Reshaping the interface of a minibinder against a fungal cupin domain

The target was a cupin type-2 domain-containing protein from leotiomyceta, possibly one domain of a longer chain: MSVKRSIIASTPLPLLPGYENRLIRLEFPPGVEGAVHSHPVIGLGYVVSGEHYSQWEGGEMEYYKAGDMFLDRALEKHVHTSNPSKTEPLVIIISYVIKIGEANITAL

The starting design was a 76-residue minibinder: MESEEILLKIAKIVKNAKNIDEEVEEEIKETLRELKKEMKDKEIIRYNLYDFLPIVVKDEEKRKKAKKIFEEVLNE

Backbone model:
């Protein structure tokens, strides 16, 4: 019913003390829409399987499919995230360079 | 933000190239030099590229060549 989120890797960065690489796997069950949020830093995303709709405040609806790369924008309102498929899960991986202990999502 | 889009563009250039020949290498270098103008912390550039590249590029030899090019430009 909701987005399934897991941290699949967390690696401190020796030349950037206090920061880590954080890999997030998100799974959107069929038809699931995520909550409105923002991010403190950019994320570089990849669609592993399925289809993904994404919209930033003031922007157009963006569409991505398996094999596509996308950007999670820093400090902008992520007003829509969803899996439009009624039958297949959406799986995405997002890579962040982020301060250790800092949340990658801020609920709005 | 334009700098974040340049990061993604670099990853796309590497992924989409069949081989990193001289023309592709120059495209990577020019694009990364453009990014350095916008994003001053080269460690943030390095780690974003190094951490994301294995996700989208499975060819180990291509990744090694790309990383060598990244280091060359980042150490200019």
């Amino acid at each position: 019913m909701s987005v399934k989120r897991s941290i699949i890797a967390s690696t401190p960065l020796p030349l950037l003390p206090g920061y880590e690489n954080r890999l997030i796997r998100l799974e959107f069950p069929p038809g699931v829409e995520g909550a409105v949020h923002s991010h403190p830093v950019i994320g570089l995303g990849y669609v592993v399987s399925g289809e993904h709709y994404s919209q930033w405040e003031g922007g157009e609806m963006e569409y991505y499919k398996a094999g596509d790369m996308f950007l999670d924008r820093a400090l902008e309102k992520h007003v829509h995230t969803s899996n439009p498929s009624k039958t297949e899960p959406l799986v995405i991986i997002i890579s962040y360079v982020i301060k250790i202990g800092e949340a990658n999502i801020t609920a709005l | 933000m334009e700098s974040e889009e340049i990061l993604l563009k670099i990853a796309k250039i590497v992924k989409n190239a069949k081989n990193i020949d001289e023309e592709v290498e120059e495209e990577i270098k020019e694009t990364l030099r453009e990014l350095k103008k916008e994003m001053k912390d080269k460690e943030i550039i390095r780690y974003n590229l190094y951490d994301f590249l294995p996700i989208v590029v499975k060819d180990e030899e291509k990744r090694k060549k790309a990383k060598k090019i990244f280091e060359e430009v980042l150490n200019e």

The site centered on target strands bearing Leu23, Leu44, Tyr46, Met69, Leu71, Ile93 and Val97. Loops added hydrophobic residues, including Leu15, Leu16 and Ile42, and the charged Arg73. The binder met this surface with helices 1 and 3. Every structure and binding outcome described here was computed rather than measured. Each candidate was made from the best design so far, called the parent, and compared with it.

The first candidate changed Glu4 to Asp and Asn48 to His. Glu4, in helix 1, had rested on target Ile42 and Leu71, and Asn48, in helix 3, on target Val97. With this pair, the binder was predicted to bind more avidly, and it became the parent. Asp4 kept the same partners, while His48 reached target Ile42 as well as Val97. Binder Asp51 moved its hydrogen bond from target Asn21 to Ser95, and binder Tyr47 gained a backbone hydrogen bond to Asn21. The histidine ring may have covered more hydrophobic surface, but neither substitution was tested alone.

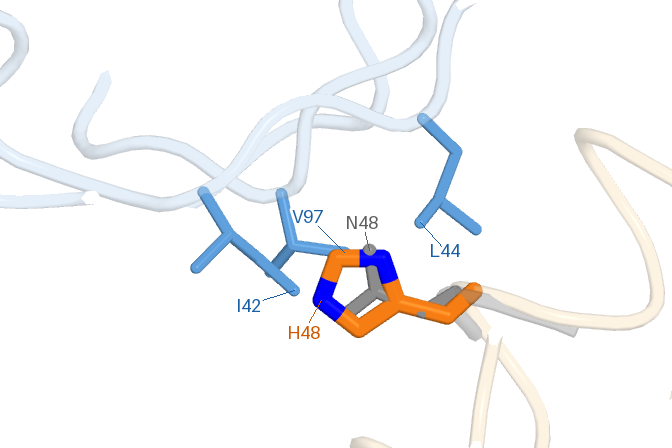
Asn48 to His beside target Ile42, Leu44 and Val97, with the old side chain gray, the new one orange and target residues blue. These views use one predicted model apiece and draw its polar contacts as dashes; the text counts only contacts that most of the models share.

Next came Glu5 to Arg and Leu8 to Asn, both in helix 1. Glu5 had formed a salt bridge with target Arg73, and Leu8 had lain against target Met69 and Phe70. Introducing them sharply lowered predicted binding, and no reliable complex emerged. Arginine probably set like charges against each other, while asparagine put a polar amide on a hydrophobic patch.

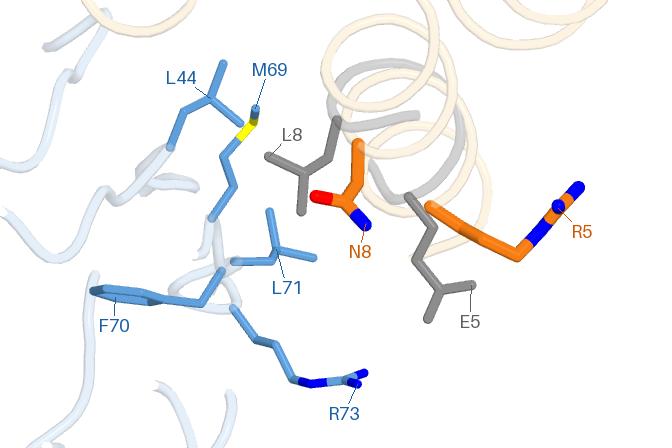
Glu5 to Arg and Leu8 to Asn, overlaid on the parent's pose near target Met69, Phe70 and Arg73.

Another candidate changed Phe52 to Tyr and Val56 to Ala in helix 3. Phe52 had nestled among target Leu44, Gly45, Tyr46, Met69 and Ser95, and Val56 had touched Tyr46 and Met69. Put simply, the pair made the modelled binder stick far less tightly. Its position became uncertain, perhaps because the added hydroxyl lacked room or because alanine left a gap.

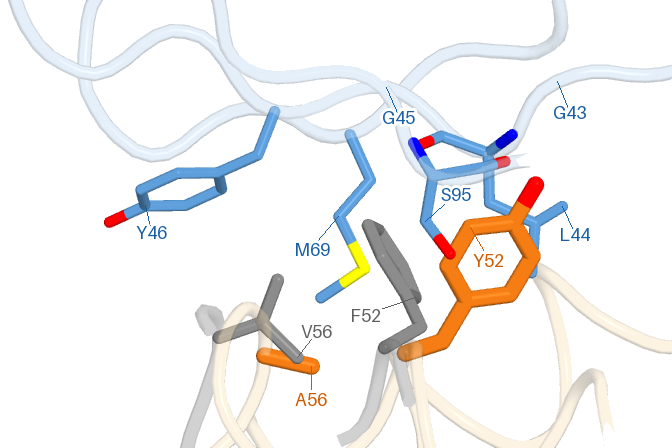
Phe52 to Tyr and Val56 to Ala, overlaid on the parent's pose near target Leu44, Tyr46 and Met69.

Ile55 to Met replaced a helix 3 residue that had contacted target Leu23, Tyr46 and Ile93. When it entered the parent, computed binding was greatly weakened. Met55 kept Ile93 and made a backbone hydrogen bond to Tyr46, but lost the packing against Leu23 and Tyr46. A flexible, unbranched chain apparently filled this spot less well than isoleucine.

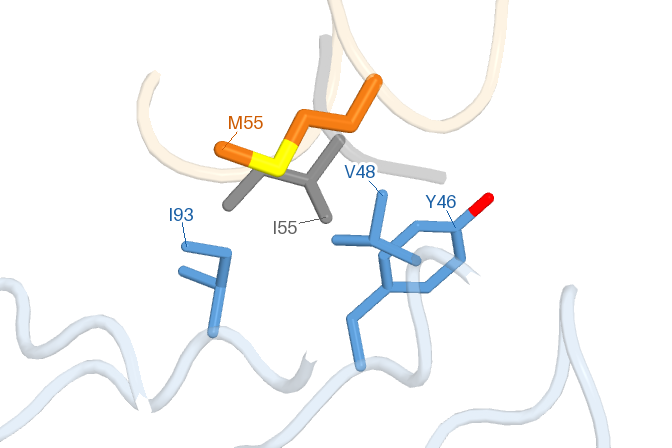
Ile55 to Met near target Tyr46 and Ile93, with the parent overlaid on the new pose.

Glu5 to Phe and Phe52 to Ala altered the partner of target Arg73 and the ring lying on target Leu44, Tyr46 and Met69. Next to the parent, this candidate was predicted to bind far worse, and it could not be placed reliably. Losing either the salt bridge or the broad aromatic contact could have been responsible.

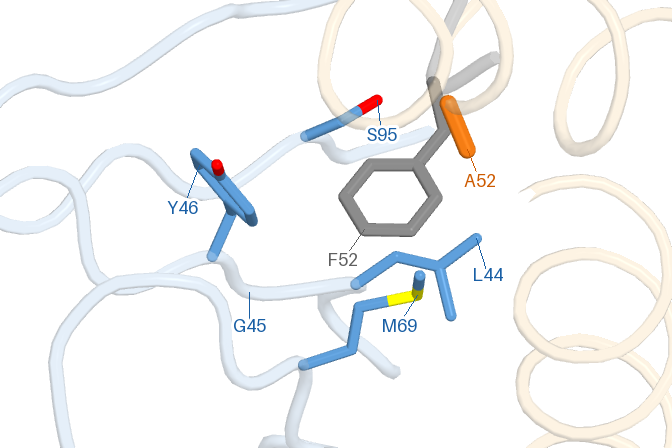
Phe52 to Ala, overlaid on the parent's pose near target Leu44, Tyr46 and Met69.

Glu5 to Asp shortened the partner of target Arg73, while Glu43 to Gln neutralized a helix 3 residue resting on target Leu15. In a word, the predicted binding was worse. Both new residues kept those contacts, but binder Phe52 lost target Ser95, binder Ile55 lost target Ile93, and the Tyr47 backbone bond to target Asn21 disappeared. The shorter acid may have tugged the binder out of position, though Gln43 could also have contributed.

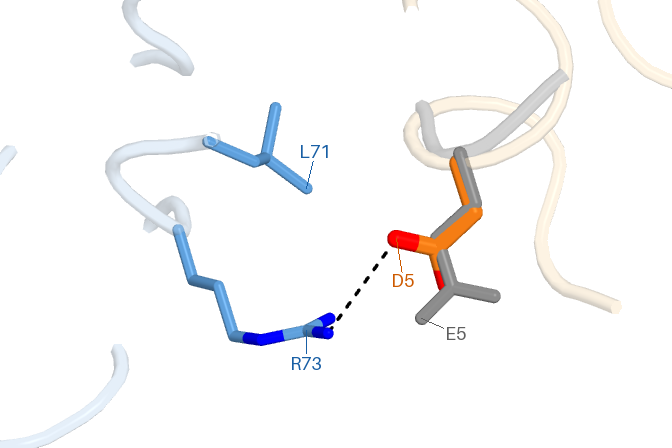
Glu5 to Asp beside target Leu71 and Arg73.

Lys12 to Thr changed a helix 1 residue that had leaned on target Met69. With threonine, the binder was expected to bind far less avidly, and no dependable arrangement was found. Lysine's long hydrocarbon stem can pack against methionine, whereas threonine is short and less suited to helices. Either difference may have mattered.

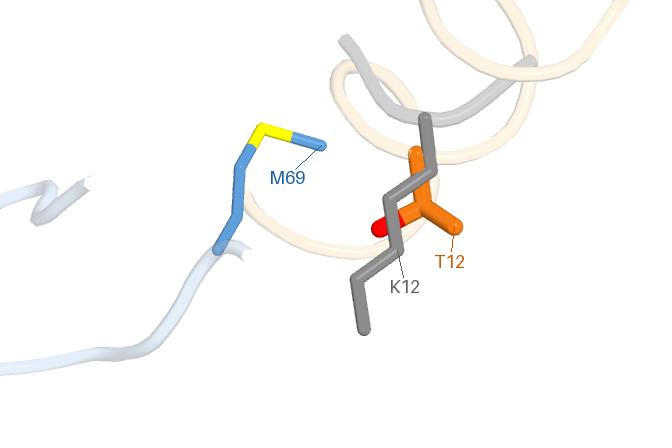
Lys12 to Thr beside target Met69.

Leu8 to Glu revisited the contact with target Met69 and Phe70. Introducing it lowered predicted binding steeply and left the binding geometry unresolved. As with asparagine, a polar group probably suited this hydrophobic patch poorly, and here the substitution acted alone.

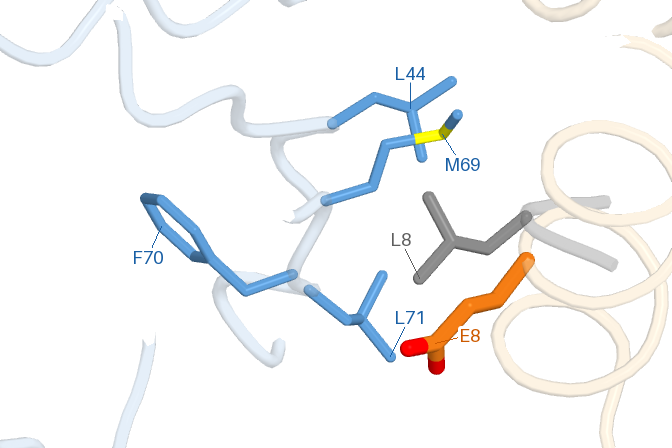
Leu8 to Glu, overlaid on the parent's pose near target Leu44, Met69, Phe70 and Leu71.

Asp4 to Ile was paired with Ile55 to Tyr. Asp4 had touched target Ile42 and Leu71, and Ile55 target Leu23, Tyr46 and Ile93. Put simply, the modelled binder stuck much less tightly, with no trustworthy placement. Tyrosine may have been too bulky, although its effect could not be separated from that of Ile4.

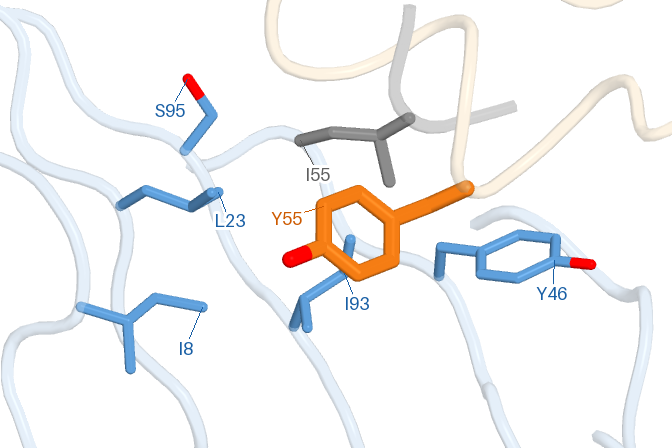
Ile55 to Tyr near target Leu23, Tyr46 and Ile93.

Asp51 to Asn neutralized a helix 3 residue that had touched target Asn21 and hydrogen-bonded to target Ser95. When it was introduced, predicted binding was severely weakened, and the complex became ill-defined. Asparagine is similar in size and can also form hydrogen bonds, so the contacts did not explain the loss.

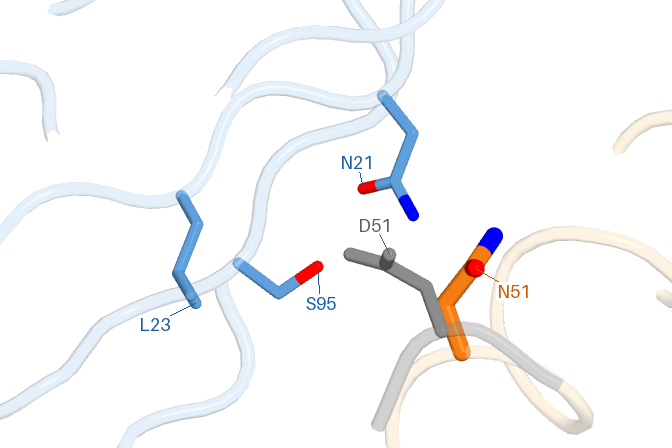
Asp51 to Asn beside target Asn21, Leu23 and Ser95.

Val56 to Trp enlarged the side chain facing target Tyr46 and Met69. Next to the parent, this candidate bound far worse in the prediction. No convincing pose emerged, probably because the large indole could not fit between the helix and the strands.

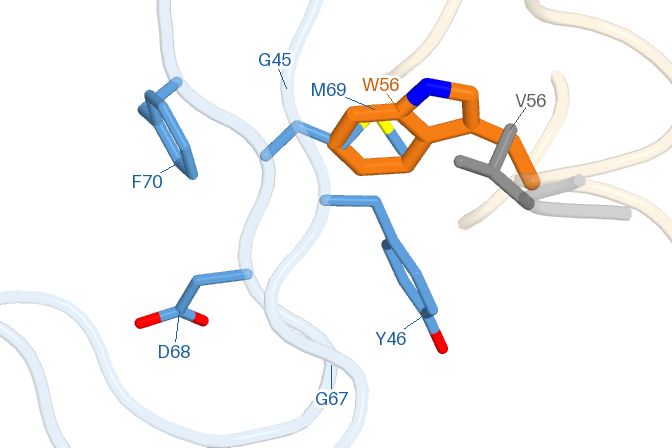
Val56 to Trp, overlaid on the parent's pose near target Tyr46 and Met69.

Ile6 to Leu changed a helix 1 residue with no lasting target contact. In a word, its predicted effect was neutral, or nearly so, and the parent was retained. Leu6 made no consistent contact either, which likely explained the indifference.

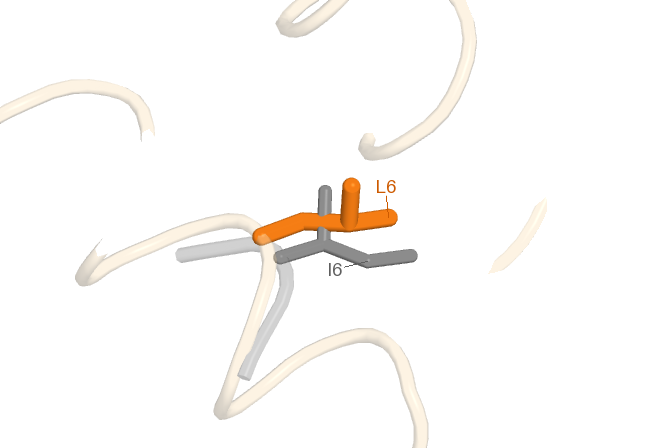
Ile6 to Leu, with no target residue close enough to be drawn.

Asp51 to Gly came with Val56 to Ile. Asp51 had engaged target Asn21 and Ser95, and Val56 target Tyr46 and Met69. With both substitutions, the binder was predicted to bind more avidly, and it became the parent. Gly51 only grazed target Asn21, Leu23 and Ser95, while Ile56 kept valine's partners. Binder Ile44 and Tyr47 gained contact with target Leu16, although other contacts lapsed, including that of binder Leu8 with target Met69. The Asp51 hydrogen bond was evidently dispensable here. Glycine may have let the helix settle in a way asparagine could not, or isoleucine may have packed more fully.

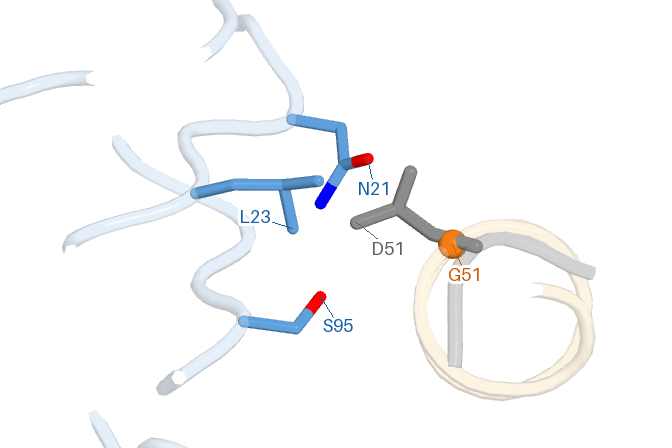
Asp51 to Gly beside target Asn21, Leu23 and Ser95.

Glu43 to Asn and Tyr47 to Phe changed helix 3 where it met a target loop. Both old residues had touched target Leu15 and Leu16, and Tyr47 had also reached Leu13 and hydrogen-bonded to the Leu15 backbone. Introducing the pair greatly lowered computed binding and left the binder without a clear position. Loss of the tyrosine hydroxyl was a plausible cause, as was the shorter reach of Asn43.

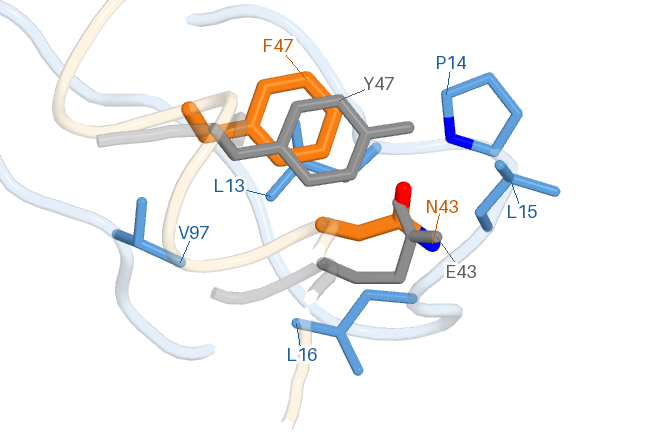
Glu43 to Asn and Tyr47 to Phe, overlaid on the parent's pose near target Leu13, Leu15 and Leu16.

Asp4 to Gln changed the residue against target Ile42 and Leu71. Put simply, it made the modelled binder stick more tightly, and it was carried forward. Gln4 kept those partners, touched target Arg73, and hydrogen-bonded to target Glu76 and the Ala74 backbone. Binder Leu7 gained target Ile42, and binder Leu8 regained Met69. The longer side chain probably delivered a hydrogen-bond donor to groups that aspartate could not satisfy.

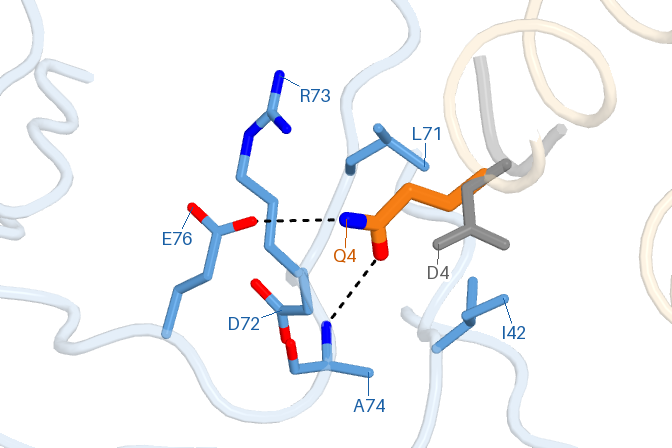
Asp4 to Gln among target Ile42, Leu71, Arg73, Ala74 and Glu76.

Gln4 to Trp and Ile55 to Tyr replaced that amide and the residue seated on target Leu23, Tyr46 and Ile93. When they entered the parent, predicted binding was greatly weakened, and the binder shifted. Trp4 lay on target Ile42, Leu44 and Leu71 without glutamine's hydrogen bonds, and Tyr55 lost Leu23. New packing appeared along helix 1, but the salt bridge to target Arg73 and the hydrogen bond to target Leu15 were lost. The larger rings may have pushed the binder away from these polar anchors.

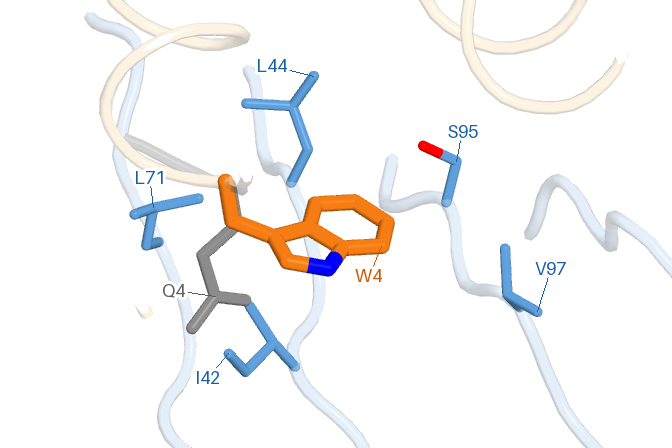
Gln4 to Trp near target Ile42, Leu44 and Leu71, with the parent overlaid on the new pose.

The best design combined Glu4 to Gln, Asn48 to His, Asp51 to Gly and Val56 to Ile. It had a confidently modelled interface and was predicted to bind far better than the start.

Its sequence was: MESQEILLKIAKIVKNAKNIDEEVEEEIKETLRELKKEMKDKEIIRYHLYGFLPIIVKDEEKRKKAKKIFEEVLNE

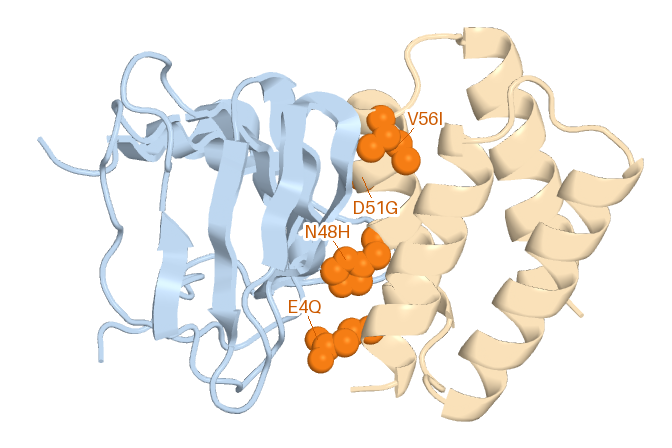
The final complex, with the target pale blue, the binder pale orange and side chains that differ from the start as orange spheres.

The predictions favored a closely fitted hydrophobic center, with binder Leu8, Phe52, Ile55 and Ile56 covering the strands around target Tyr46 and Met69, and the long Lys12 alongside. Around it they favored specific polar partners: Gln4 for target Ala74 and Glu76, Glu5 for target Arg73, and Tyr47 for the target Leu15 backbone. His48, Gly51 and Ile56 each arrived within a pair, and Glu5, Tyr47 and Phe52 were only replaced within pairs, so their individual importance remained less certain. The predictions argued against a charge at binder position 8, threonine at 12, asparagine at 51, methionine at 55 and tryptophan at 56, and, less directly, against large rings at 4 and 55.